# Binder Design Against a Sigma-70 Family Factor, One Mutation at a Time

The target is a Sigma-70 family RNA polymerase sigma factor, possibly a single domain of it. Sigma factors help bacterial RNA polymerase find promoters. The binder is a minibinder of 85 residues.

Target: MTETSIRPTPRTTAFSLIKTTALDHVAHCDHSEDEPPPPNREMYNDLTSVLENWHAADTLREDSLLLAEWLAVELCGYLYGQLNQDRGRFDQWLRDFGDQVCRSQMHAHPAGPTAVEIMSVVADGLATRSDGLARQRLVRIGVPYLHYVRQDHAVEDAREIALTFALWAGPQLAELMHRDAVRINAYLDSRIS
Starting binder: MEEEFEKIAEEISGMDFEEVKEVLRKIFEKMMKSKDPDEAEIYLFLIRFIVFVFERKNPDKEIYREINSMFIKFLREFREKFRDQ

Computed backbone of the complex, before any changes:
């Protein structure tokens, strides 16, 4: 039995992405505010490899949606932790997130609005404890991206959605854990295994 | 289902930006008249699909900014209307 016969899961992929982006945030928080962290090309390539594996196994649609859901649920949890469980402040953050997607690096990619929609559905599902309904809505969001509109772009779209969530979630977790790499690793290693 | 999406995509691909915006506004009006959140969500989903198709055919930074902003506003209205249902 070799490790190469075991495929990454949406859950372990989600927490590995968050671990990478959280520790990258900690490593770069001593830089000036005007020096953005360097792009993580290893993370980008590793995620692409996972998504290509799911594509080859004909599971990309389902697994990439589960990946996005895991990431969005974690991001919501970290945000609620940062915002002292204040739903009004969380809703304002979500409005600001949507505005940033429209103005920032995400505005040039069609996956941006999809990320906001996924985040909204997950947030509503958590607020109402309606996880089953949230899952149905997430499947509907995924259909035009991952199966029916452009099959040859499905890996690219799935990657951009996942990276959007991971790049927001990692720094939020790092701040929630007070930039303590030991606490971050302990939490995420328990979630990965 | 793929054939239905391809038909819609062909119709949208033949429209200019002002025509697509008017289609989106009309679907939004139907969404906001719905009393059933499941029906309203179907309209929201159609809006998202149309936006996605149009953006893929028209990779223009200013179009992206405007049409994405329209979608985000429609999503906010949907969420606020059905938030506690």
């Amino acid at each position: 039995m070799t490790e190469t016969s075991i495929r990454p899961t949406p859950r372990t992929t989600a927490f590995s992405l968050i671990k990478t982006t959280a520790l990258d945030h900690v490593a770069h928080c001593d830089h000036s505010e005007d020096e953005p962290p360097p792009p993580n090309r290893e993370m980008y390539n590793d995620l692409t490899s996972v998504l290509e594996n799911w594509h080859a196994a004909d599971t990309l649609r389902e697994d990439s949606l589960l990946l996005a859901e895991w990431l969005a649920v974690e991001l919501c949890g970290y945000l609620y932790g940062q915002l002292n469980q204040d739903r009004g402040r969380f809703d304002q953050w979500l409005r600001d997130f949507g505005d940033q997607v429209c103005r920032s690096q995400m505005h040039a990619h069609p996956a941006g609005p999809t990320a906001v929609e996924i985040m909204s559905v997950v947030a509503d599902g958590l607020a109402t404890r309606s996880d089953g309904l949230a899952r149905q809505r997430l499947v509907r969001i995924g259909v035009p991206y991952l199966h029916y509109v452009r099959q040859d772009h499905a890996v690219e779209d799935a990657r951009e959605i996942a990276l959007t969530f991971a790049l927001w979630a990692g720094p939020q977790l790092a701040e929630l854990m007070h930039r303590d790499a030991v606490r971050i690793n302990a939490y995420l290693d328990s979630r990965i295994s | 289902m793929e054939e239905e999406f391809e038909k819609i995509a062909e119709e949208i691909s033949g429209m200019d930006f002002e025509e697509v915006k008017e289609v989106l506004r009309k679907i939004f009006e139907k969404m906001m008249k719905s009393k059933d959140p499941d029906e309203a969500e179907i309209y929201l989903f159609l809006i998202r699909f149309i936006v996605f198709v149009f953006e893929r055919k028209n990779p223009d930074k200013e179009i992206y900014r405007e049409i994405n902003s329209m979608f985000i506003k429609f999503l906010r209205e949907f969420r606020e209307k059905f938030r506690d249902q």

Where does the binder sit? Mostly on target helices, plus the loop around S104 to H109. One part of the site is nonpolar and aromatic: P110, P113, V116, P144, Y145, Y148 and V149. Around it lie acids (D91, D99, E117, D124) and bases (R87, R95, R137, R140). Binder helices 3 and 4 do most of the work. F45, F49, F52, F71 and I72 supply greasy contacts, while R48, R76, R79 and R83 supply charge.

Both the complexes and the binding outcomes here are computed, not measured in a laboratory. Each trial changes the parent, the best design so far, and replaces it only if predicted binding improves.

## Trial 1: P37Y/N68Q

Problem: Binder helix 3 carries P37 and helix 4 carries N68. What happens when the first becomes a large aromatic and the second gains one carbon of length?

Solution: P37Y/N68Q is expected to be a stronger binder, and it becomes the parent. P37 has no steady target contact, whereas Y37 lies against R137. N68 touches P113; Q68 keeps that and adds a hydrogen bond to the backbone of H109. The extra length probably helps Q68 reach it. The mutations arrive together, so neither can claim the gain.

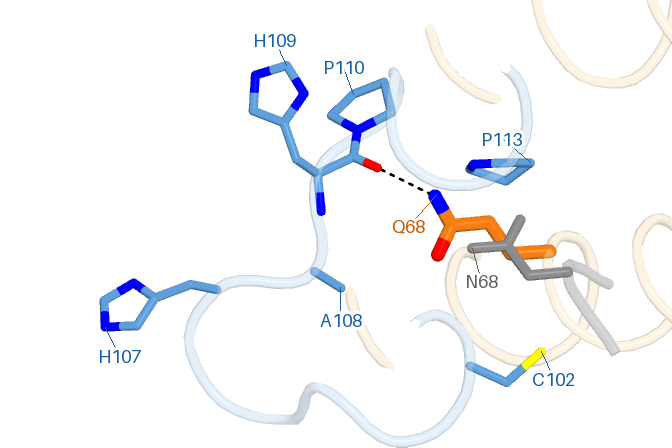
The N68Q mutation, with the old side chain in gray, the new one in orange and target residues, including H109 and P113, in blue. Here and below, any dashes link polar atoms that lie close in one sampled model; the text follows the consensus of the predictions, so the two can differ.

## Trial 2: R48K

Problem: R48 sits on helix 3. Lysine is also positively charged, so is it an equal substitute?

Solution: Predicted binding is reduced, and the parent stays. R48 pairs with the acid E117 and rests on I141. K48 keeps the salt bridge but loses I141, and F5 elsewhere loses Y148. Charge alone does not seem to be enough here; arginine's larger side chain may matter too.

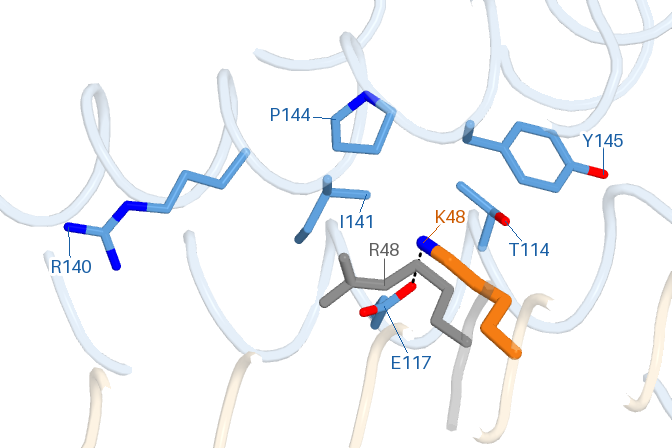
The R48K mutation, shown with target residues E117, I141 and P144.

## Trial 3: E2D/E55K

Problem: E2, on helix 1, is shortened but stays acidic. E55, on helix 3, swaps negative charge for positive. What does the pair do?

Solution: E2D/E55K is expected to be a weaker binder, so the parent is kept. In the parent, E2 touches Y148 and E55 touches P110. Neither replacement settles into a position the model can be trusted on, so the contacts cannot explain the drop or divide the blame.

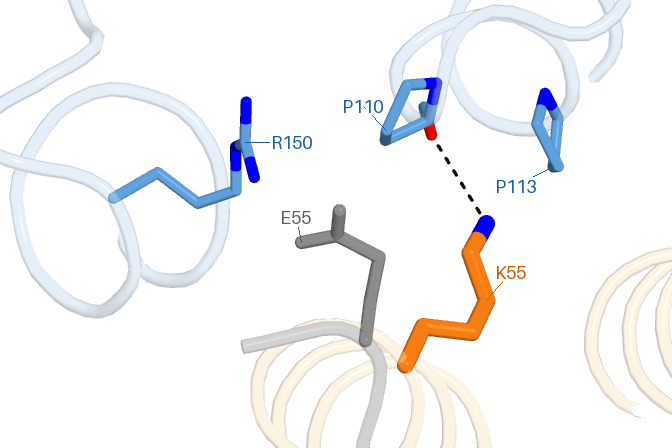
The E55K mutation, shown with target residues P110, P113 and R150.

## Trial 4: E55Y

Problem: Position 55 again, now alone. What if the acid becomes a tyrosine?

Solution: The modelled interaction gets much stronger, and E55Y joins the parent. E55 touches only P110; Y55 reaches H109, P110, V149 and R150. A broad aromatic side chain likely suits this mostly nonpolar surface better than a charged one. The gain comes despite losses elsewhere, including Q68's hydrogen bond to the H109 backbone.

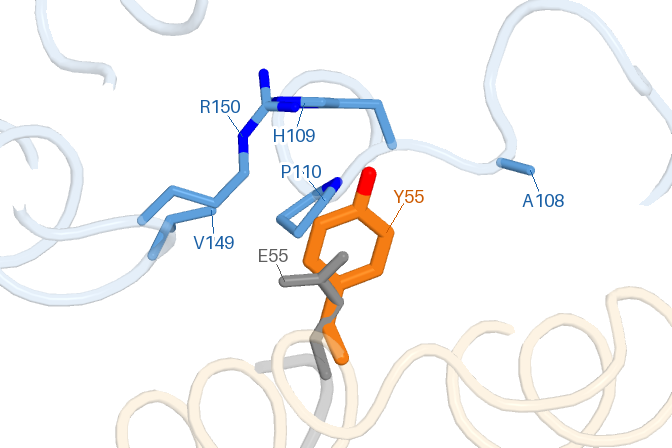
The E55Y mutation, shown with target residues H109, P110, V149 and R150.

## Trial 5: E2R/I72V

Problem: On helix 1, E2 reverses its charge. On helix 4, I72 loses one carbon. Is either change noticeable?

Solution: Together they leave predicted binding far weaker, and the parent stands. E2 only grazes Y148, and R2 finds no steady partner. I72 nestles among G98, C102, P113 and V116; V72 gives up V116, plausibly because it is smaller. Y55 also loses V149 and R150. The shares of the two mutations remain unknown.

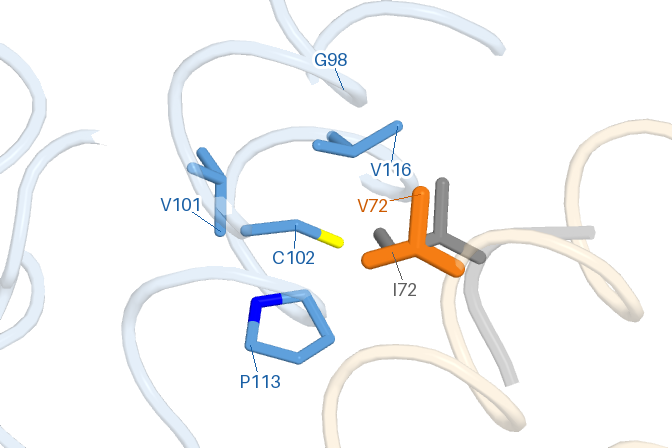
The I72V mutation, shown with target residues G98, C102, P113 and V116.

## Trial 6: R65Q

Problem: R65 lies on helix 4. Can a polar but uncharged glutamine stand in for it?

Solution: R65Q is expected to be a much weaker binder, and the parent is unchanged. Yet the local picture looks respectable: R65 touches Q105, while Q65 makes hydrogen bonds to the backbone of R103 and S104. Those contacts do not explain the fall. Farther off, Y55 loses V149 and R150, which may be part of it.

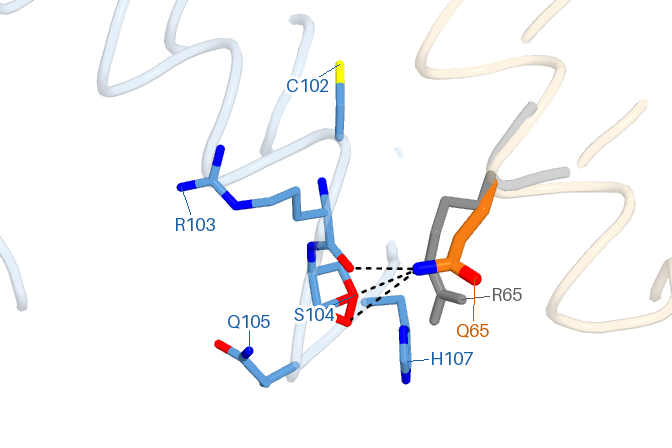
The R65Q mutation, shown with target residues R103, S104 and Q105.

## Trial 7: L44I/F49D

Problem: Two helix 3 residues change. L44 is merely reshaped, but F49 goes from aromatic to acidic. What follows?

Solution: Predicted binding is greatly reduced, so the parent remains. F49 rests on Y148, and D49 has no steady contact. L44's slight touch on E117 also vanishes. A small charged group is probably a poor replacement for an aromatic ring beside a tyrosine, though the trial does not separate the two mutations.

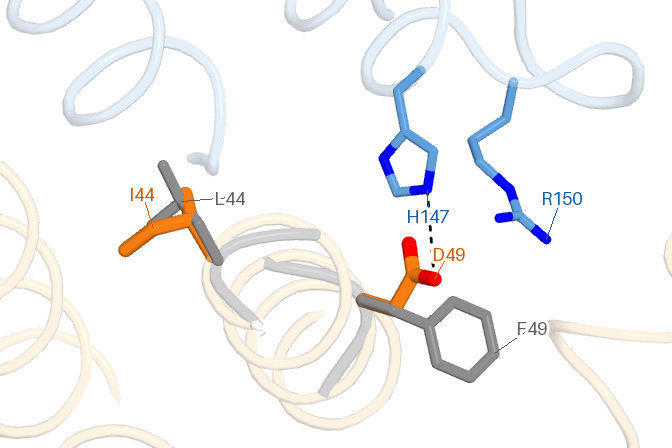
The L44I/F49D mutations, with the old binder laid onto the new pose and target residues H147 and R150 drawn.

## Trial 8: K61E

Problem: K61, at the start of helix 4, turns from positive to negative. Does it matter?

Solution: It does in the model: the interaction gets far weaker, and the parent is retained. K61 has no steady contact here, and E61 actually gains one with A108. So the local contacts do not explain the result. Elsewhere, F52 and Y55 both lose V149, and Y55 loses R150.

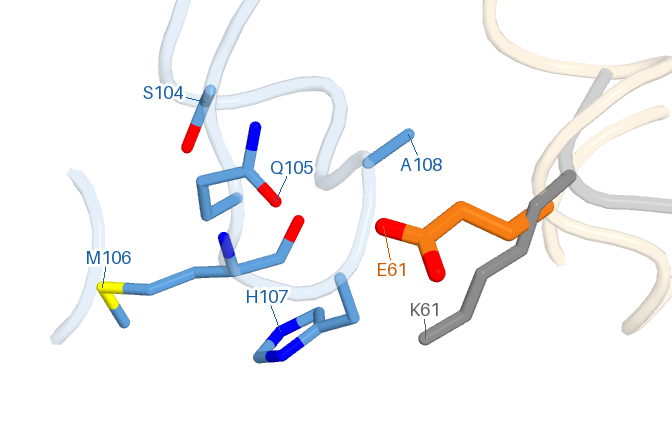
The K61E mutation, shown with target residues Q105, H107 and A108.

## Trial 9: V51Y

Problem: V51 is on helix 3. What might a much larger aromatic side chain do in its place?

Solution: V51Y is expected to be a stronger binder, and it enters the parent. V51 has no steady target contact, while Y51 lies against P110 and P113. Tyrosine's size and aromatic face probably suit these two prolines.

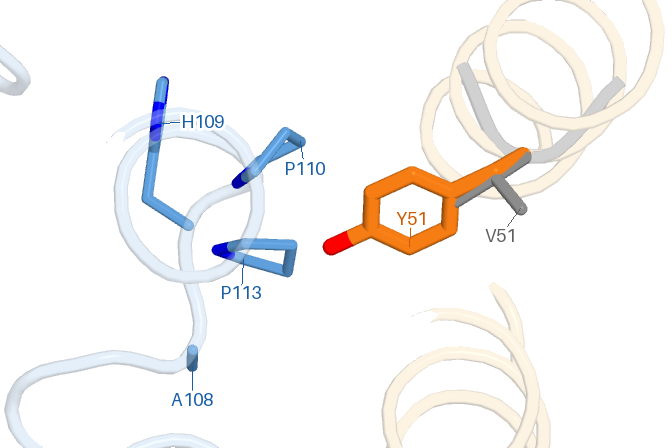
The V51Y mutation, shown with target residues P110 and P113.

## Trial 10: Y37E/F52M

Problem: On helix 3, Y37 becomes an acid and F52 becomes a flexible, nonaromatic methionine. How does the pair fare?

Solution: Much worse, by prediction, and the parent holds. E37 replaces Y37's contact with R137 by a salt bridge to the same residue. F52 touches P110, Y145, Y148 and V149, but M52 keeps only the first two. That lost nonpolar contact may outweigh the new salt bridge, although the pair was not split.

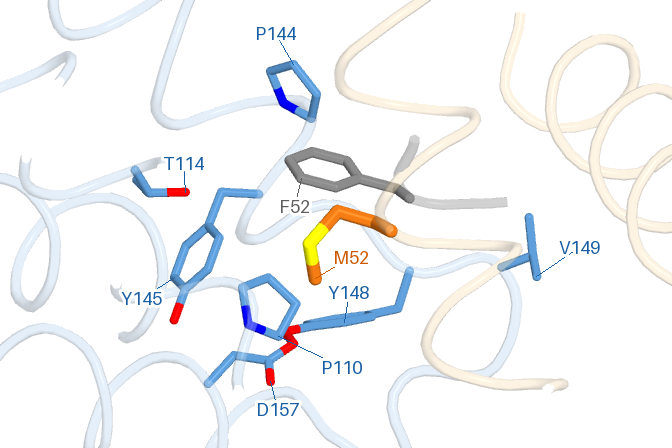
The F52M mutation, shown with target residues P110, Y145, Y148 and V149.

## Trial 11: F71V

Problem: F71 sits on helix 4. Is a smaller nonpolar side chain sufficient?

Solution: Predicted binding is reduced, and the parent stays. Both F71 and V71 touch P113, so the difference may lie in how much surface the smaller valine covers. F52 also loses Y148, and Y55 loses V149.

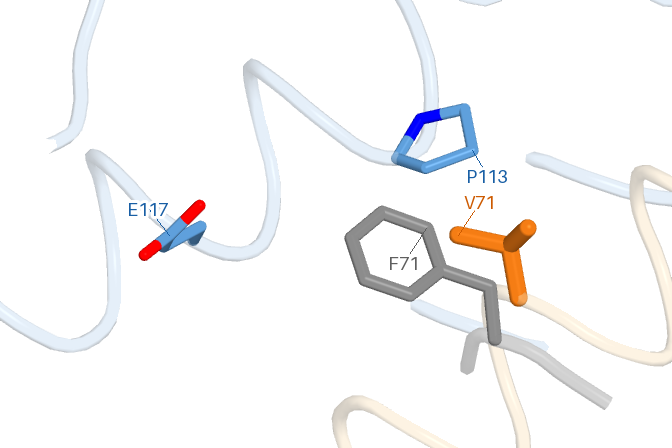
The F71V mutation, shown with target residues P113 and E117.

## Trial 12: S13K

Problem: S13 is on helix 1. Does adding a positive charge there change anything?

Solution: Predicted binding is essentially unchanged, so the parent is kept. Neither S13 nor K13 has a steady target contact, which fits a position away from the interface.

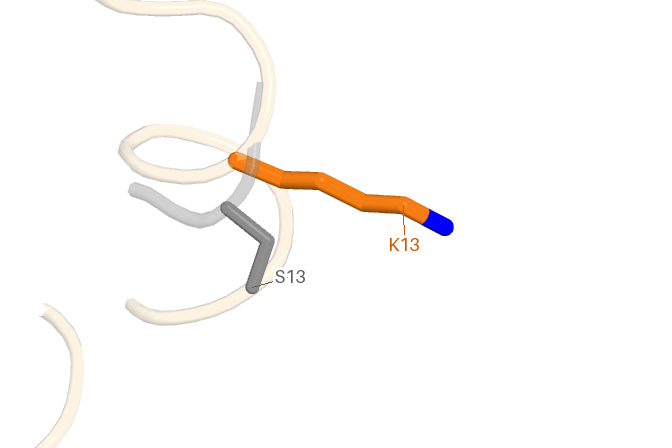
The S13K mutation, with no target residue close enough to be drawn.

## Trial 13: F52W

Problem: Back to F52, now alone. Is a bigger aromatic an upgrade?

Solution: No; F52W is expected to be a weaker binder, and the parent remains. W52 gains H109, T114, P144 and D157, including a hydrogen bond to T114, but loses Y148 and V149. Y55 loses V149 as well. Tryptophan's bulk may disturb the fit that phenylalanine allows.

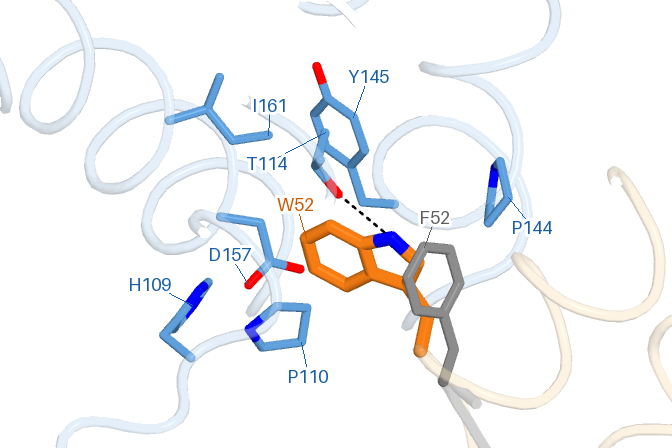
The F52W mutation, shown with target residues H109, T114, P144 and Y145.

## Trial 14: E29K

Problem: E29, on helix 2, reverses its charge. Does the interface respond?

Solution: The modelled interaction stays about the same, and the parent is not replaced. Position 29 has no steady target contact before or after, so the flat result is unsurprising.

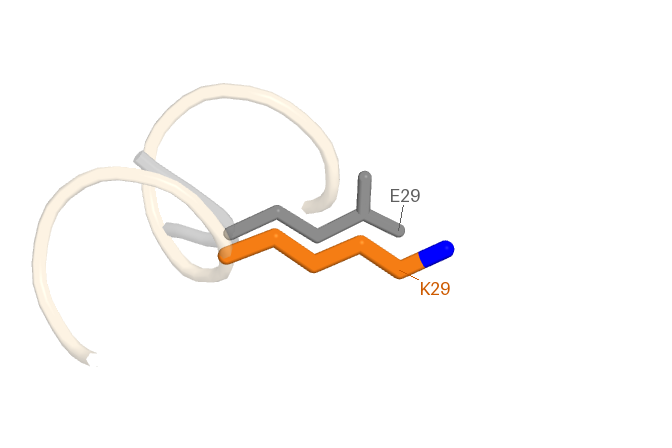
The E29K mutation, with no target residue close enough to be drawn.

## Trial 15: R76F

Problem: R76 lies on helix 4. Could an aromatic serve better than a charge?

Solution: Predicted binding gets weaker, and the parent stands. R76 forms a salt bridge with D99 and a hydrogen bond to the backbone of R95. F76 rests on L94, R95 and V116 instead. Its new nonpolar contacts probably do not repay the lost charge pairing.

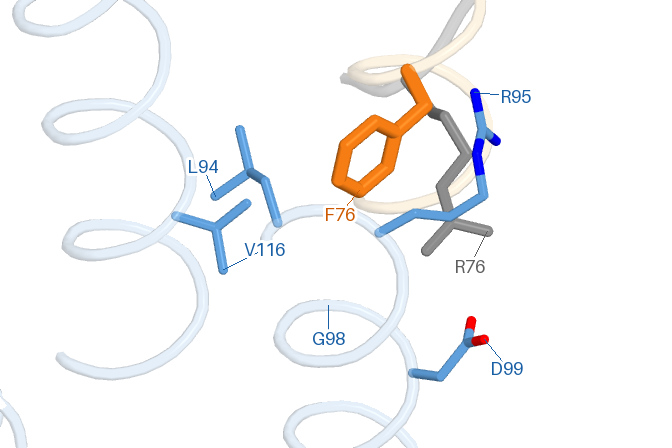
The R76F mutation, shown with target residues L94, R95, D99 and V116.

## The Final Design

The best design is the parent from trial 9, carrying P37Y/N68Q/E55Y/V51Y. It is predicted to bind far better than the starting binder.

Final binder: MEEEFEKIAEEISGMDFEEVKEVLRKIFEKMMKSKDYDEAEIYLFLIRFIYFVFYRKNPDKEIYREIQSMFIKFLREFREKFRDQ

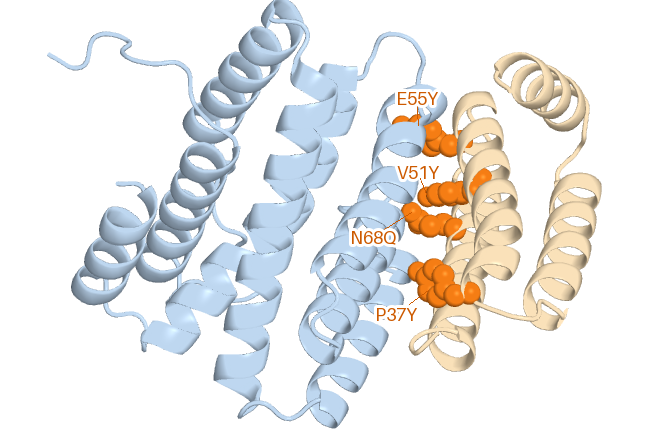
The whole final complex, with the target in pale blue, the binder in pale orange and the side chains that differ from the start as orange spheres.

## What This Target Wants

For the nonpolar surface from P110 to V149, the predictions favor aromatics on helix 3: tyrosine at 51 and 55, and phenylalanine at 52, where tryptophan does worse alone and methionine does worse in a pair. Keeping F49 looks wise, though aspartate was tried only alongside L44I.

On helix 4, they favor F71 over valine against P113. I72 and Q68 also look worth keeping, but each was tested only with a partner mutation, as was Y37 on helix 3.

For charge, they favor arginine at 48, near E117, and at 76, beside D99. R65 and K61 also appear worth keeping, for reasons the contacts leave unclear. R79 and R83 face the acids D91 and D124, but were never varied.

What should be avoided? Trading an aromatic at the nonpolar surface for something smaller or charged, and assuming that a new contact means better predicted binding. Positions 13 and 29, away from the interface, seem to tolerate change but offer little gain.